# Side-chain swaps in a minibinder against a TetR-family regulator

The target is a TetR-family transcriptional regulator from Hymenobacter, possibly a single domain of the full protein. The site is largely helical, combining exposed hydrophobic side chains near the N-terminus with several arginines and neighbouring loops.

Target sequence: MIHEEQLAAALDLTPAAFREQFGSKAELLLAVTQRNLLRQRQEHEQLFANLATPAECLLALLHHSLHELRRSPHHDYHVMRARFPESWQHIQEYLINYSQPLLVRLLQEGIQEGQFRADVDARAIAHVILAQFSLVLNEQFFPPEQVNLADVYRNIFAPYVRGLCTTAGLRLVGPLFERM

The binder has 73 residues and three helices, and every swap below is made in it.

Starting binder sequence: MKGGKNMTLVEKMDELAITLRERAEAFAKYGGDPRHAPVFDAVLEAMKPLGDDSPAIRDLLLIYPLLKVMDDN

Co-folded model of the target and the binder:
Amino acid sequence: MIHEEQLAAALDLTPAAFREQFGSKAELLLAVTQRNLLRQRQEHEQLFANLATPAECLLALLHHSLHELRRSPHHDYHVMRARFPESWQHIQEYLINYSQPLLVRLLQEGIQEGQFRADVDARAIAHVILAQFSLVLNEQFFPPEQVNLADVYRNIFAPYVRGLCTTAGLRLVGPLFERM
Amino acid sequence: MKGGKNMTLVEKMDELAITLRERAEAFAKYGGDPRHAPVFDAVLEAMKPLGDDSPAIRDLLLIYPLLKVMDDN
């Protein structure tokens, strides 16, 4: 466990100077949240530029999201929601205005190209995918000390996406799911 | 080139994150004051899953320790 005094000392700062330099916890977290969300969009753009199909893009996006979860296995959005409402609001706006439309587009394009089943509602599926992220991050159901969030994500997410694929889609992306 | 400009909060964080990373790497290689080992070991562990060439590394290195410190009530 790391205390504020230890962190400040490692940076050659007094605890008072450390607190004064970073402002409030809420301002600090908001600034970093905004920067992190902008970076994620840029990373998605780079990721998709090298891929040929919507199905590959969808899986790359999900894999990238899994990497983000493994970065901080105890990263708790519920703490953000309860204690950092401005950062929480920015995350919700990102999900509604960026993540959801992106998922719908990839699903619709994958349906059009024959990778995903045509008999599903892309908007409903996008909502379910986002709800699965929310569920995996809910400590009431998935206590961090008892579960690895990345493994839970794979066990919930992979079967769902497999059920969306046509036979052609499974041939394209199935081996990646089974190895991950 | 920027006369009189105060650094933004994020720019301050980036500079301290760079310093923290450099000190942790030097500590691992050359040793140093053992009082700082818990911080430096945590920084080095946080770096392993990220690679070392993106702004996300700096944000994680700064946010991850700070969130643990701030939430440790």

All structures are computed, and each effect comes from comparing predicted interfaces, with nothing measured. Each variant is built from and judged against the parent sequence, meaning the best design up to that point.

## 1. R23I

Binder Arg23, in helix 1, hydrogen-bonds to the backbone of target Ala10, lies against Leu11 and forms a salt bridge with Asp12. With isoleucine there, the variant scores far below the parent sequence and cannot be placed reliably on the target. A short hydrocarbon side chain can make neither polar interaction, which probably explains the loss.

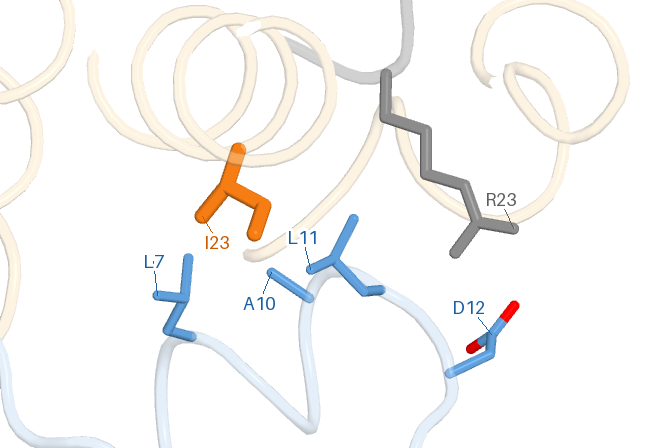
R23I overlaid on the parent pose by target Ala10, Leu11 and Asp12, with the old side chain gray, the new one orange and target residues blue. The close-ups each come from a single predicted structure, whose polar contacts are dashed; the text follows the consensus of the predictions, so the two can differ.

## 2. V10Q, H36V and A56W

Binder Val10 touches target Ala31 and Arg35, binder His36 rests on target Ala9 and Ala10, and binder Ala56 grazes target Arg39. Changing all three, one in each helix, is predicted to be very damaging. No dependable complex emerges, so the blame cannot be assigned to any one swap.

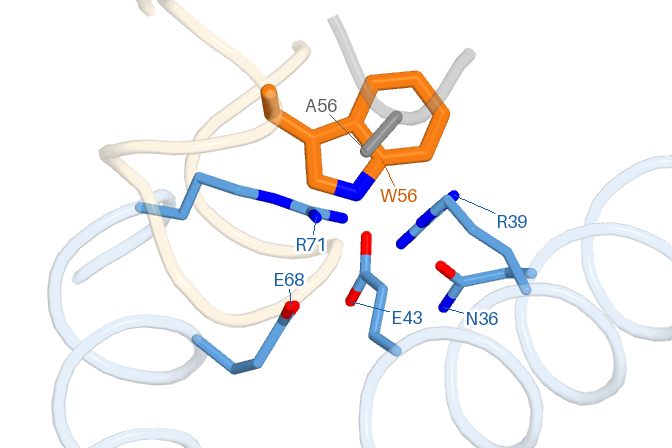
A56W overlaid on the parent pose, near target Asn36, Arg39 and Glu43.

## 3. L9H, R23I and P38S

Alongside R23I, this variant alters binder Leu9, which contacts target Phe22, Glu27 and Leu28, and binder Pro38, which skims target Ile2 and Gln6 from helix 2. Predicted binding is greatly reduced, and the binder's position is uncertain. Losing Arg23 is already costly alone, so we learn little about the other swaps.

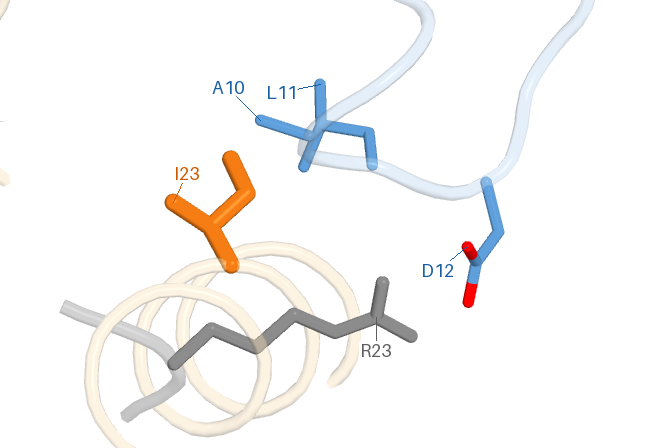
R23I superimposed on the parent pose, beside target Ala10, Leu11 and Asp12.

## 4. P65I

Binder Pro65 sits within helix 3, against target Leu7. The isoleucine variant comes out far ahead in the prediction and becomes the parent sequence.

Ile65 only brushes Leu7, so direct contact does not explain the gain. Proline lacks the amide hydrogen needed for helical hydrogen bonding, and replacing it may let the helix settle better. Contacts also shift along helix 1: binder Lys12 now reaches target Gln21 and Phe22, and the Val10 backbone bonds to target Arg35, while binder Met13 leaves Phe22.

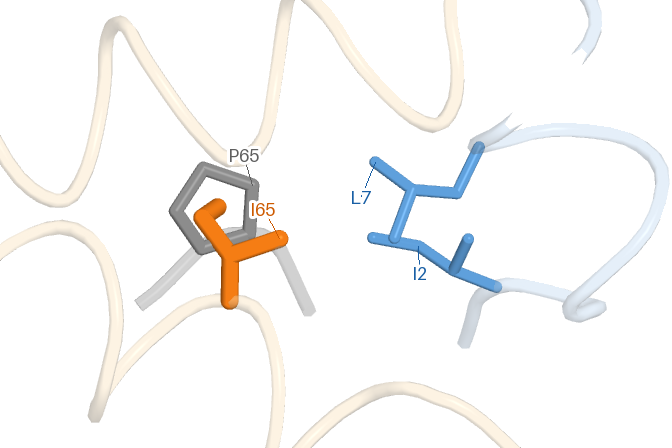
P65I with target Ile2 and Leu7.

## 5. L20Y

Binder Leu20, in helix 1, nestles against target Leu7 and Leu11. Tyrosine is predicted to be strongly deleterious, leaving no trustworthy binding arrangement. Its ring and hydroxyl are probably too bulky and polar for this aliphatic patch.

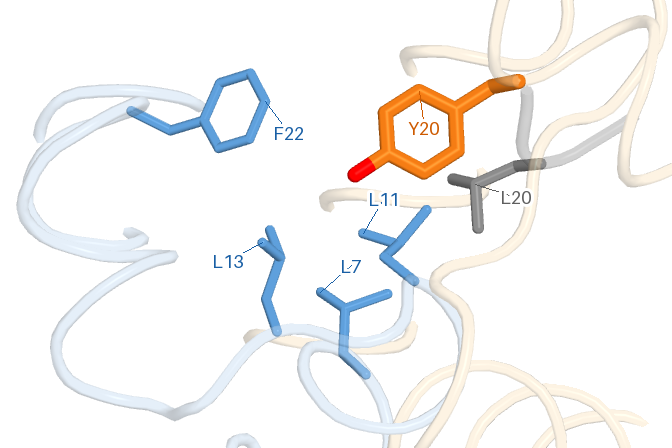
L20Y overlaid on the parent pose, among target Leu7, Leu11, Leu13 and Phe22.

## 6. K12E, R23Q and L66F

Binder Lys12 bonds to the backbone of target Gln21 and touches Phe22. Binder Arg23 holds target Ala10 through Asp12, and binder Leu66, in helix 3, meets target Leu28 and Leu29. The variant scores far below the parent sequence.

Glu12 keeps the Phe22 contact without the hydrogen bond, Gln23 loses both polar links, and Phe66 adds a contact with target Leu7. The missing arginine is a likely cause, though its share is not isolated.

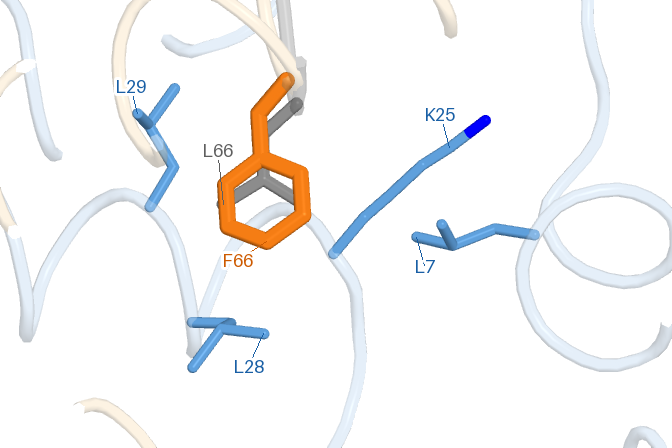
L66F with target Leu7, Lys25, Leu28 and Leu29.

## 7. G3L, I57S and K68A

Binder Gly3, in the N-terminal loop, has no consistent partner. In helix 3, Ile57 just reaches target Arg71, while Lys68 leans on target Ile2 and shares a backbone hydrogen bond with it. Predicted binding is improved, and all three swaps pass into the parent sequence.

Leu3 now covers target Gln21 and Phe22, Ser57 remains marginal, and Ala68 keeps the backbone bond. Binder Met1 also picks up target Leu11. Extra hydrophobic cover from the loop is a plausible reason, but no swap can be credited separately.

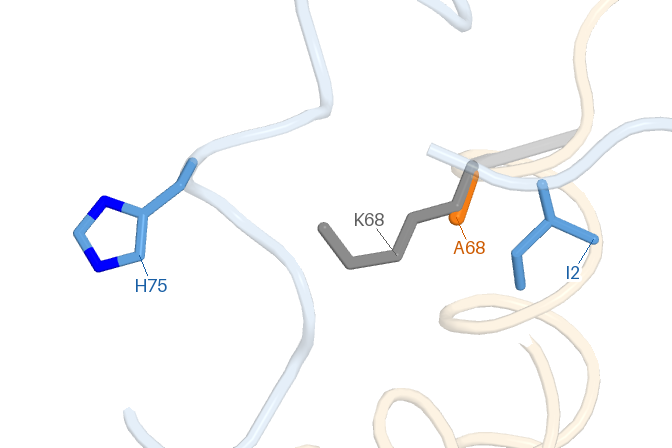
K68A with target Ile2 and His75.

## 8. M1A, L9E and D71I

Binder Met1 lies on target Leu11 and Phe22, and binder Leu9 on target Phe22 and Ala31. In the binder's tail, Asp71 pairs with target Lys25 and Arg83. The variant falls far behind in the prediction, with no well-defined docking. It probably suffers from trimming one hydrophobic contact, charging another and removing salt bridges all at once.

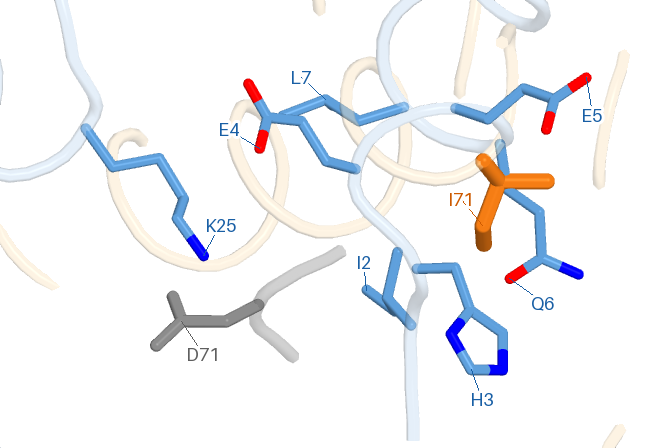
D71I overlaid on the parent pose, near target Ile2, Glu4 and Lys25.

## 9. R23V

Binder Arg23 still engages target Ala10, Leu11 and Asp12. Valine is predicted to be highly damaging. It makes no lasting target contact, and farther away binder Asp59 loses its hold on target Asn36. As with isoleucine and glutamine, the side chain seems to lack the reach and positive charge that this spot rewards.

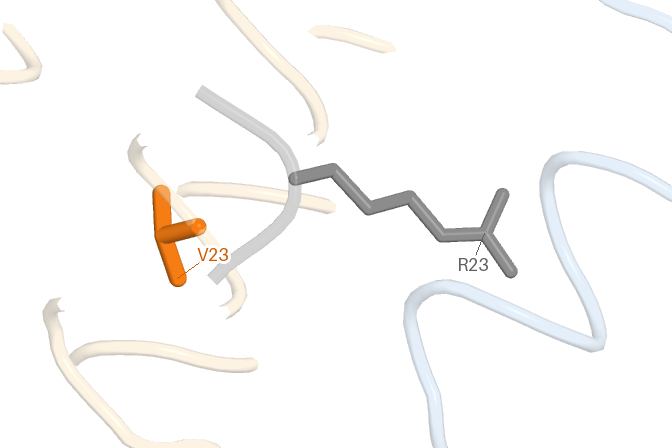
R23V with the parent binder laid onto the variant's pose and no target residue near enough to draw.

## 10. K12Y, F40N and D59E

Binder Lys12 contacts target Gln21 and Phe22, and binder Phe40, in helix 2, rests on target Ala10. From helix 3, Asp59 forms salt bridges with target Arg35 and Arg39, touches Val32 and bonds to the Asn36 backbone. Predicted binding is sharply reduced.

The binder shifts on the target, and none of the new residues finds a steady partner. Glutamate preserves the charge but may spoil the geometry around position 59, although either of the other swaps could be responsible.

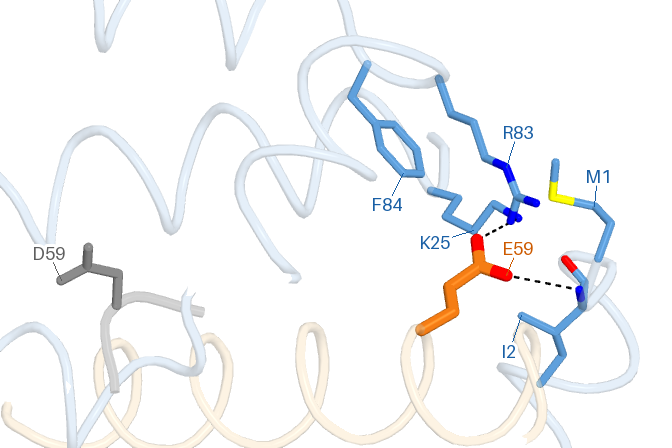
D59E with the parent binder laid onto the variant's pose, showing target Ile2, Lys25, Arg83 and Phe84.

## 11. A68W

Binder Ala68, at the end of helix 3, makes a backbone-to-backbone hydrogen bond with target Ile2. Tryptophan here scores below the parent sequence.

Trp68 bonds to the backbone of target Pro73 and lies against Pro73, Asp76 and Met80. The Ile2 bond passes to binder Val69, and binder Tyr64 loses its bond to target Arg71. Accommodating the large ring apparently costs more than its new contacts return.

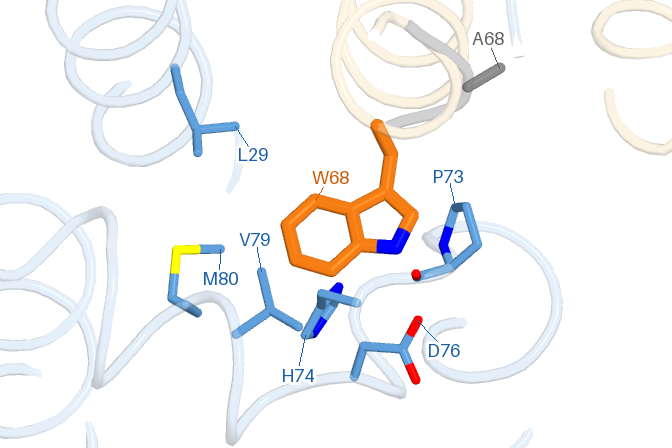
A68W with the parent binder laid onto the variant's pose, near target Pro73, Asp76 and Met80.

## 12. H36A, L60Y and A68K

Binder His36 touches target Ala9 and Ala10, binder Leu60 in helix 3 touches target Arg71 and Ser72, and binder Ala68 bonds to target Ile2. The combination is predicted to be roughly neutral, and the parent sequence stays.

Ala36 retains the Ala10 contact, Tyr60 hydrogen-bonds to target Gln40 and Glu68, and Lys68 keeps the backbone link. The new bonds may be offset elsewhere, for instance by binder Asp71 approaching the like-charged target Glu4.

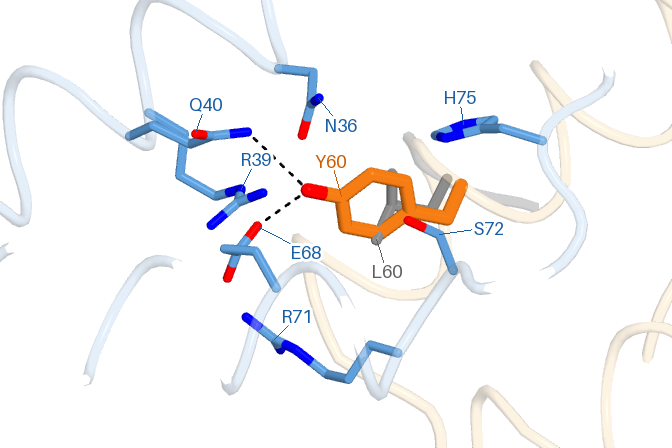
L60Y with target Asn36, Gln40, Glu68 and Ser72.

## 13. G4S, V10D and L67K

Binder Gly4 has no regular target contact, while Val10 meets target Arg35 through both packing and a backbone bond. Binder Leu67, in helix 3, sits among target Pro73, Asp76, Met80 and Phe84. Predicted binding is essentially unchanged, and the swaps are not kept.

Ser4 stays free and Asp10 preserves the backbone bond. Lys67 gives up Met80 and Phe84 but gains a salt bridge with Asp76 and a backbone bond to target Arg83, suggesting a trade of hydrophobic for polar contact.

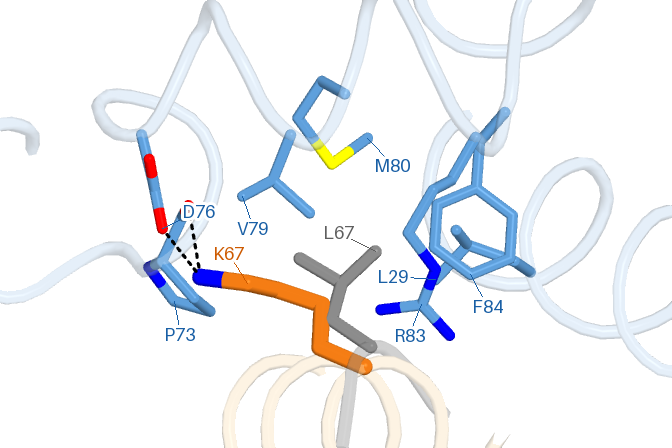
L67K with target Pro73, Asp76, Met80, Arg83 and Phe84.

## 14. P49A

Binder Pro49, in helix 2, makes only glancing contact with target Arg71. Alanine is predicted to be tolerated, scoring about level with the parent sequence, which is retained. Ala49 is just as peripheral, so removing a helical proline does not appear to help in itself.

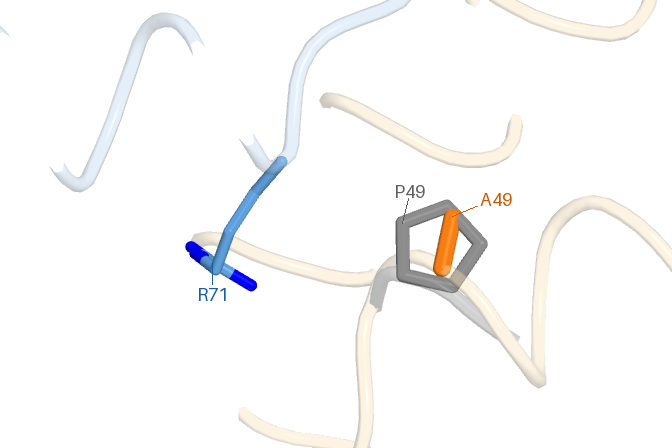
P49A beside target Arg71.

## 15. L50D, L60I and A68G

Binder Leu50, in helix 2, grazes target Arg71, binder Leu60 lies on target Arg71 and Ser72, and binder Ala68 bonds to the backbone of target Ile2. This variant comes out behind in the prediction.

Asp50 finds no stable partner, Ile60 keeps only Arg71, and Gly68 loses the backbone bond. Binder Tyr64 also lets go of Arg71. Glycine may loosen the helix end, though the losses around target Arg71 could matter as much.

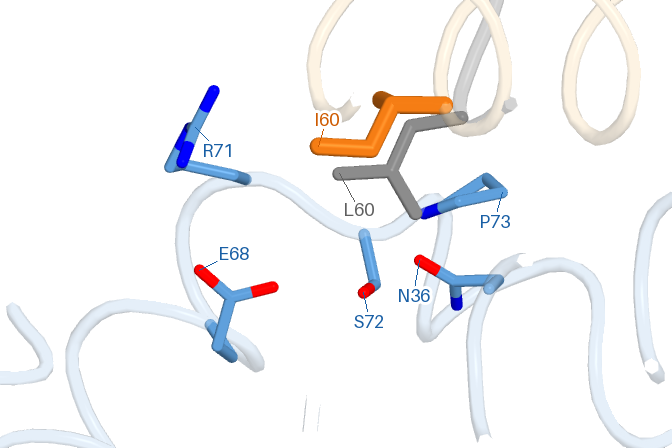
L60I with target Glu68, Arg71, Ser72 and Pro73.

## 16. M13E

Binder Met13 extends from helix 1 across target Leu28, Ala31, Val32 and Arg35. Glutamate is predicted to be severely deleterious, and the complex is no longer reliably defined. Despite the nearby arginine, this surface is mostly nonpolar, and burying a carboxylate against it is probably expensive.

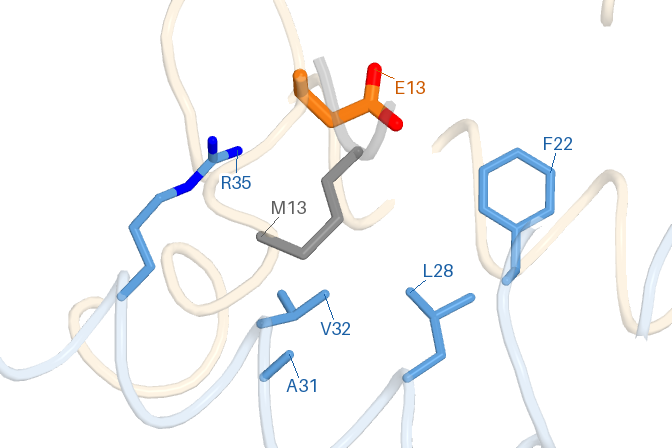
M13E overlaid on the parent pose, among target Leu28, Ala31, Val32 and Arg35.

## 17. K12M, D59E and Y64M

Binder Lys12 bonds to target Gln21, and binder Asp59 pairs with target Arg35 and Arg39. Binder Tyr64, in helix 3, lies along target Arg71 to Pro73, bonding to that stretch of backbone. The variant scores far below the parent sequence, with no placement reliable enough to read contacts from. D59E again accompanies a large loss, but both methionines also remove hydrogen-bonding groups, so the cause stays open.

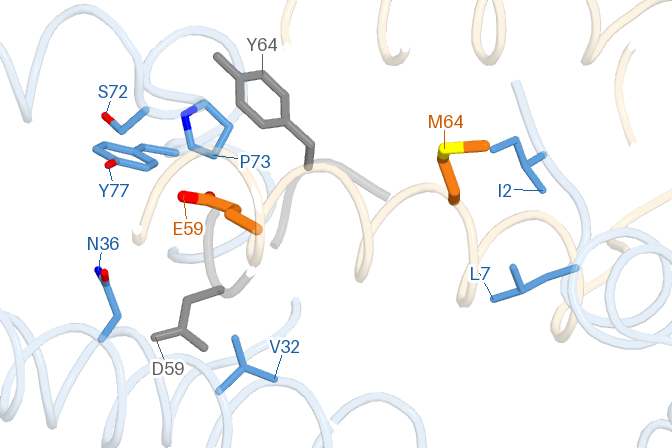
D59E and Y64M overlaid on the parent pose, near target Val32, Asn36, Ser72 and Pro73.

## 18. L3S, L9D and V69Q

Binder Leu3 and Leu9 both cover target Phe22. In the binder's tail, Val69 touches target Ile2, Glu4 and Lys25, and its backbone bonds to target Arg83. Predicted binding is heavily reduced, and no convincing complex forms. Stripping hydrophobic cover from Phe22 is a reasonable explanation, although these swaps are never tested singly.

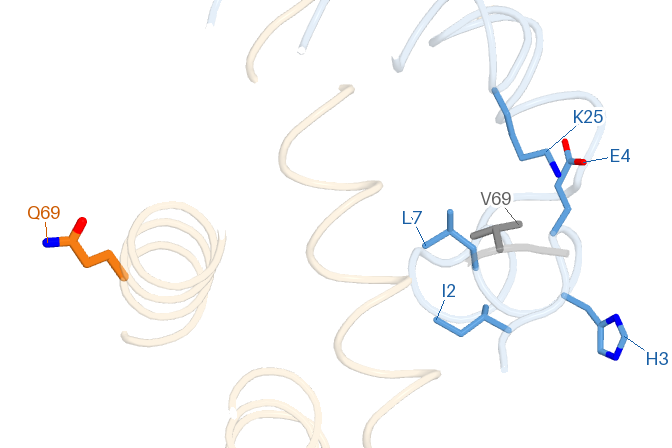
V69Q superimposed on the parent pose, near target Ile2, Glu4 and Lys25.

## What this target wants from a binder

The best design is variant 7, which carries G3L, I57S, P65I and K68A. It scores far above the start, and its interface is predicted with confidence.

Final binder sequence: MKLGKNMTLVEKMDELAITLRERAEAFAKYGGDPRHAPVFDAVLEAMKPLGDDSPASRDLLLIYILLAVMDDN

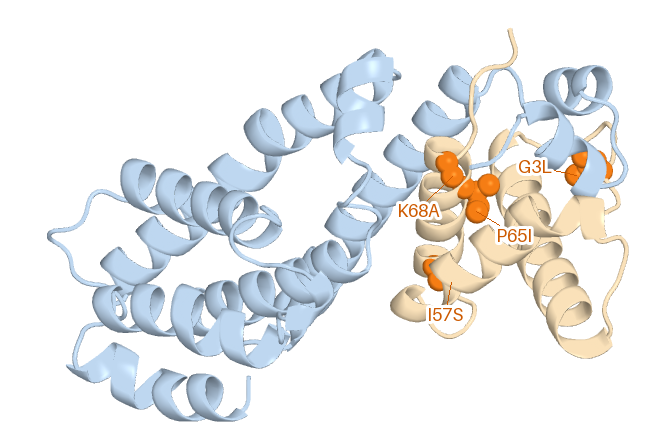
The whole final complex, with the target pale blue, the binder pale orange and side chains that differ from the start as orange spheres.

The single swaps give the firmest guidance. The predictions favor arginine at binder position 23, reaching target Asp12 and the Ala10 backbone. They also favor methionine over glutamate at 13, leucine over tyrosine at 20, and isoleucine over proline at 65. At 68 they prefer alanine to tryptophan, and alanine and lysine both preserve the backbone bond to target Ile2.

More tentatively, the combined swaps favor hydrophobic residues at binder positions 1, 3 and 9 around target Phe22, and lysine at 12 beside target Gln21. They support keeping aspartate at 59 for target Arg35 and Arg39, tyrosine at 64 along target Arg71 to Pro73, and aspartate at 71 for target Lys25 and Arg83. Binder position 49 accepts alanine, and positions 36, 60 and 67 show some latitude in particular combinations.

The predictions argue against shortening binder Arg23, putting charge into the hydrophobic contacts at 9 and 13, crowding positions 20 and 68 with large rings, and interrupting helix 3 with proline at 65. New contacts alone are no assurance of better predicted binding when existing ones are displaced.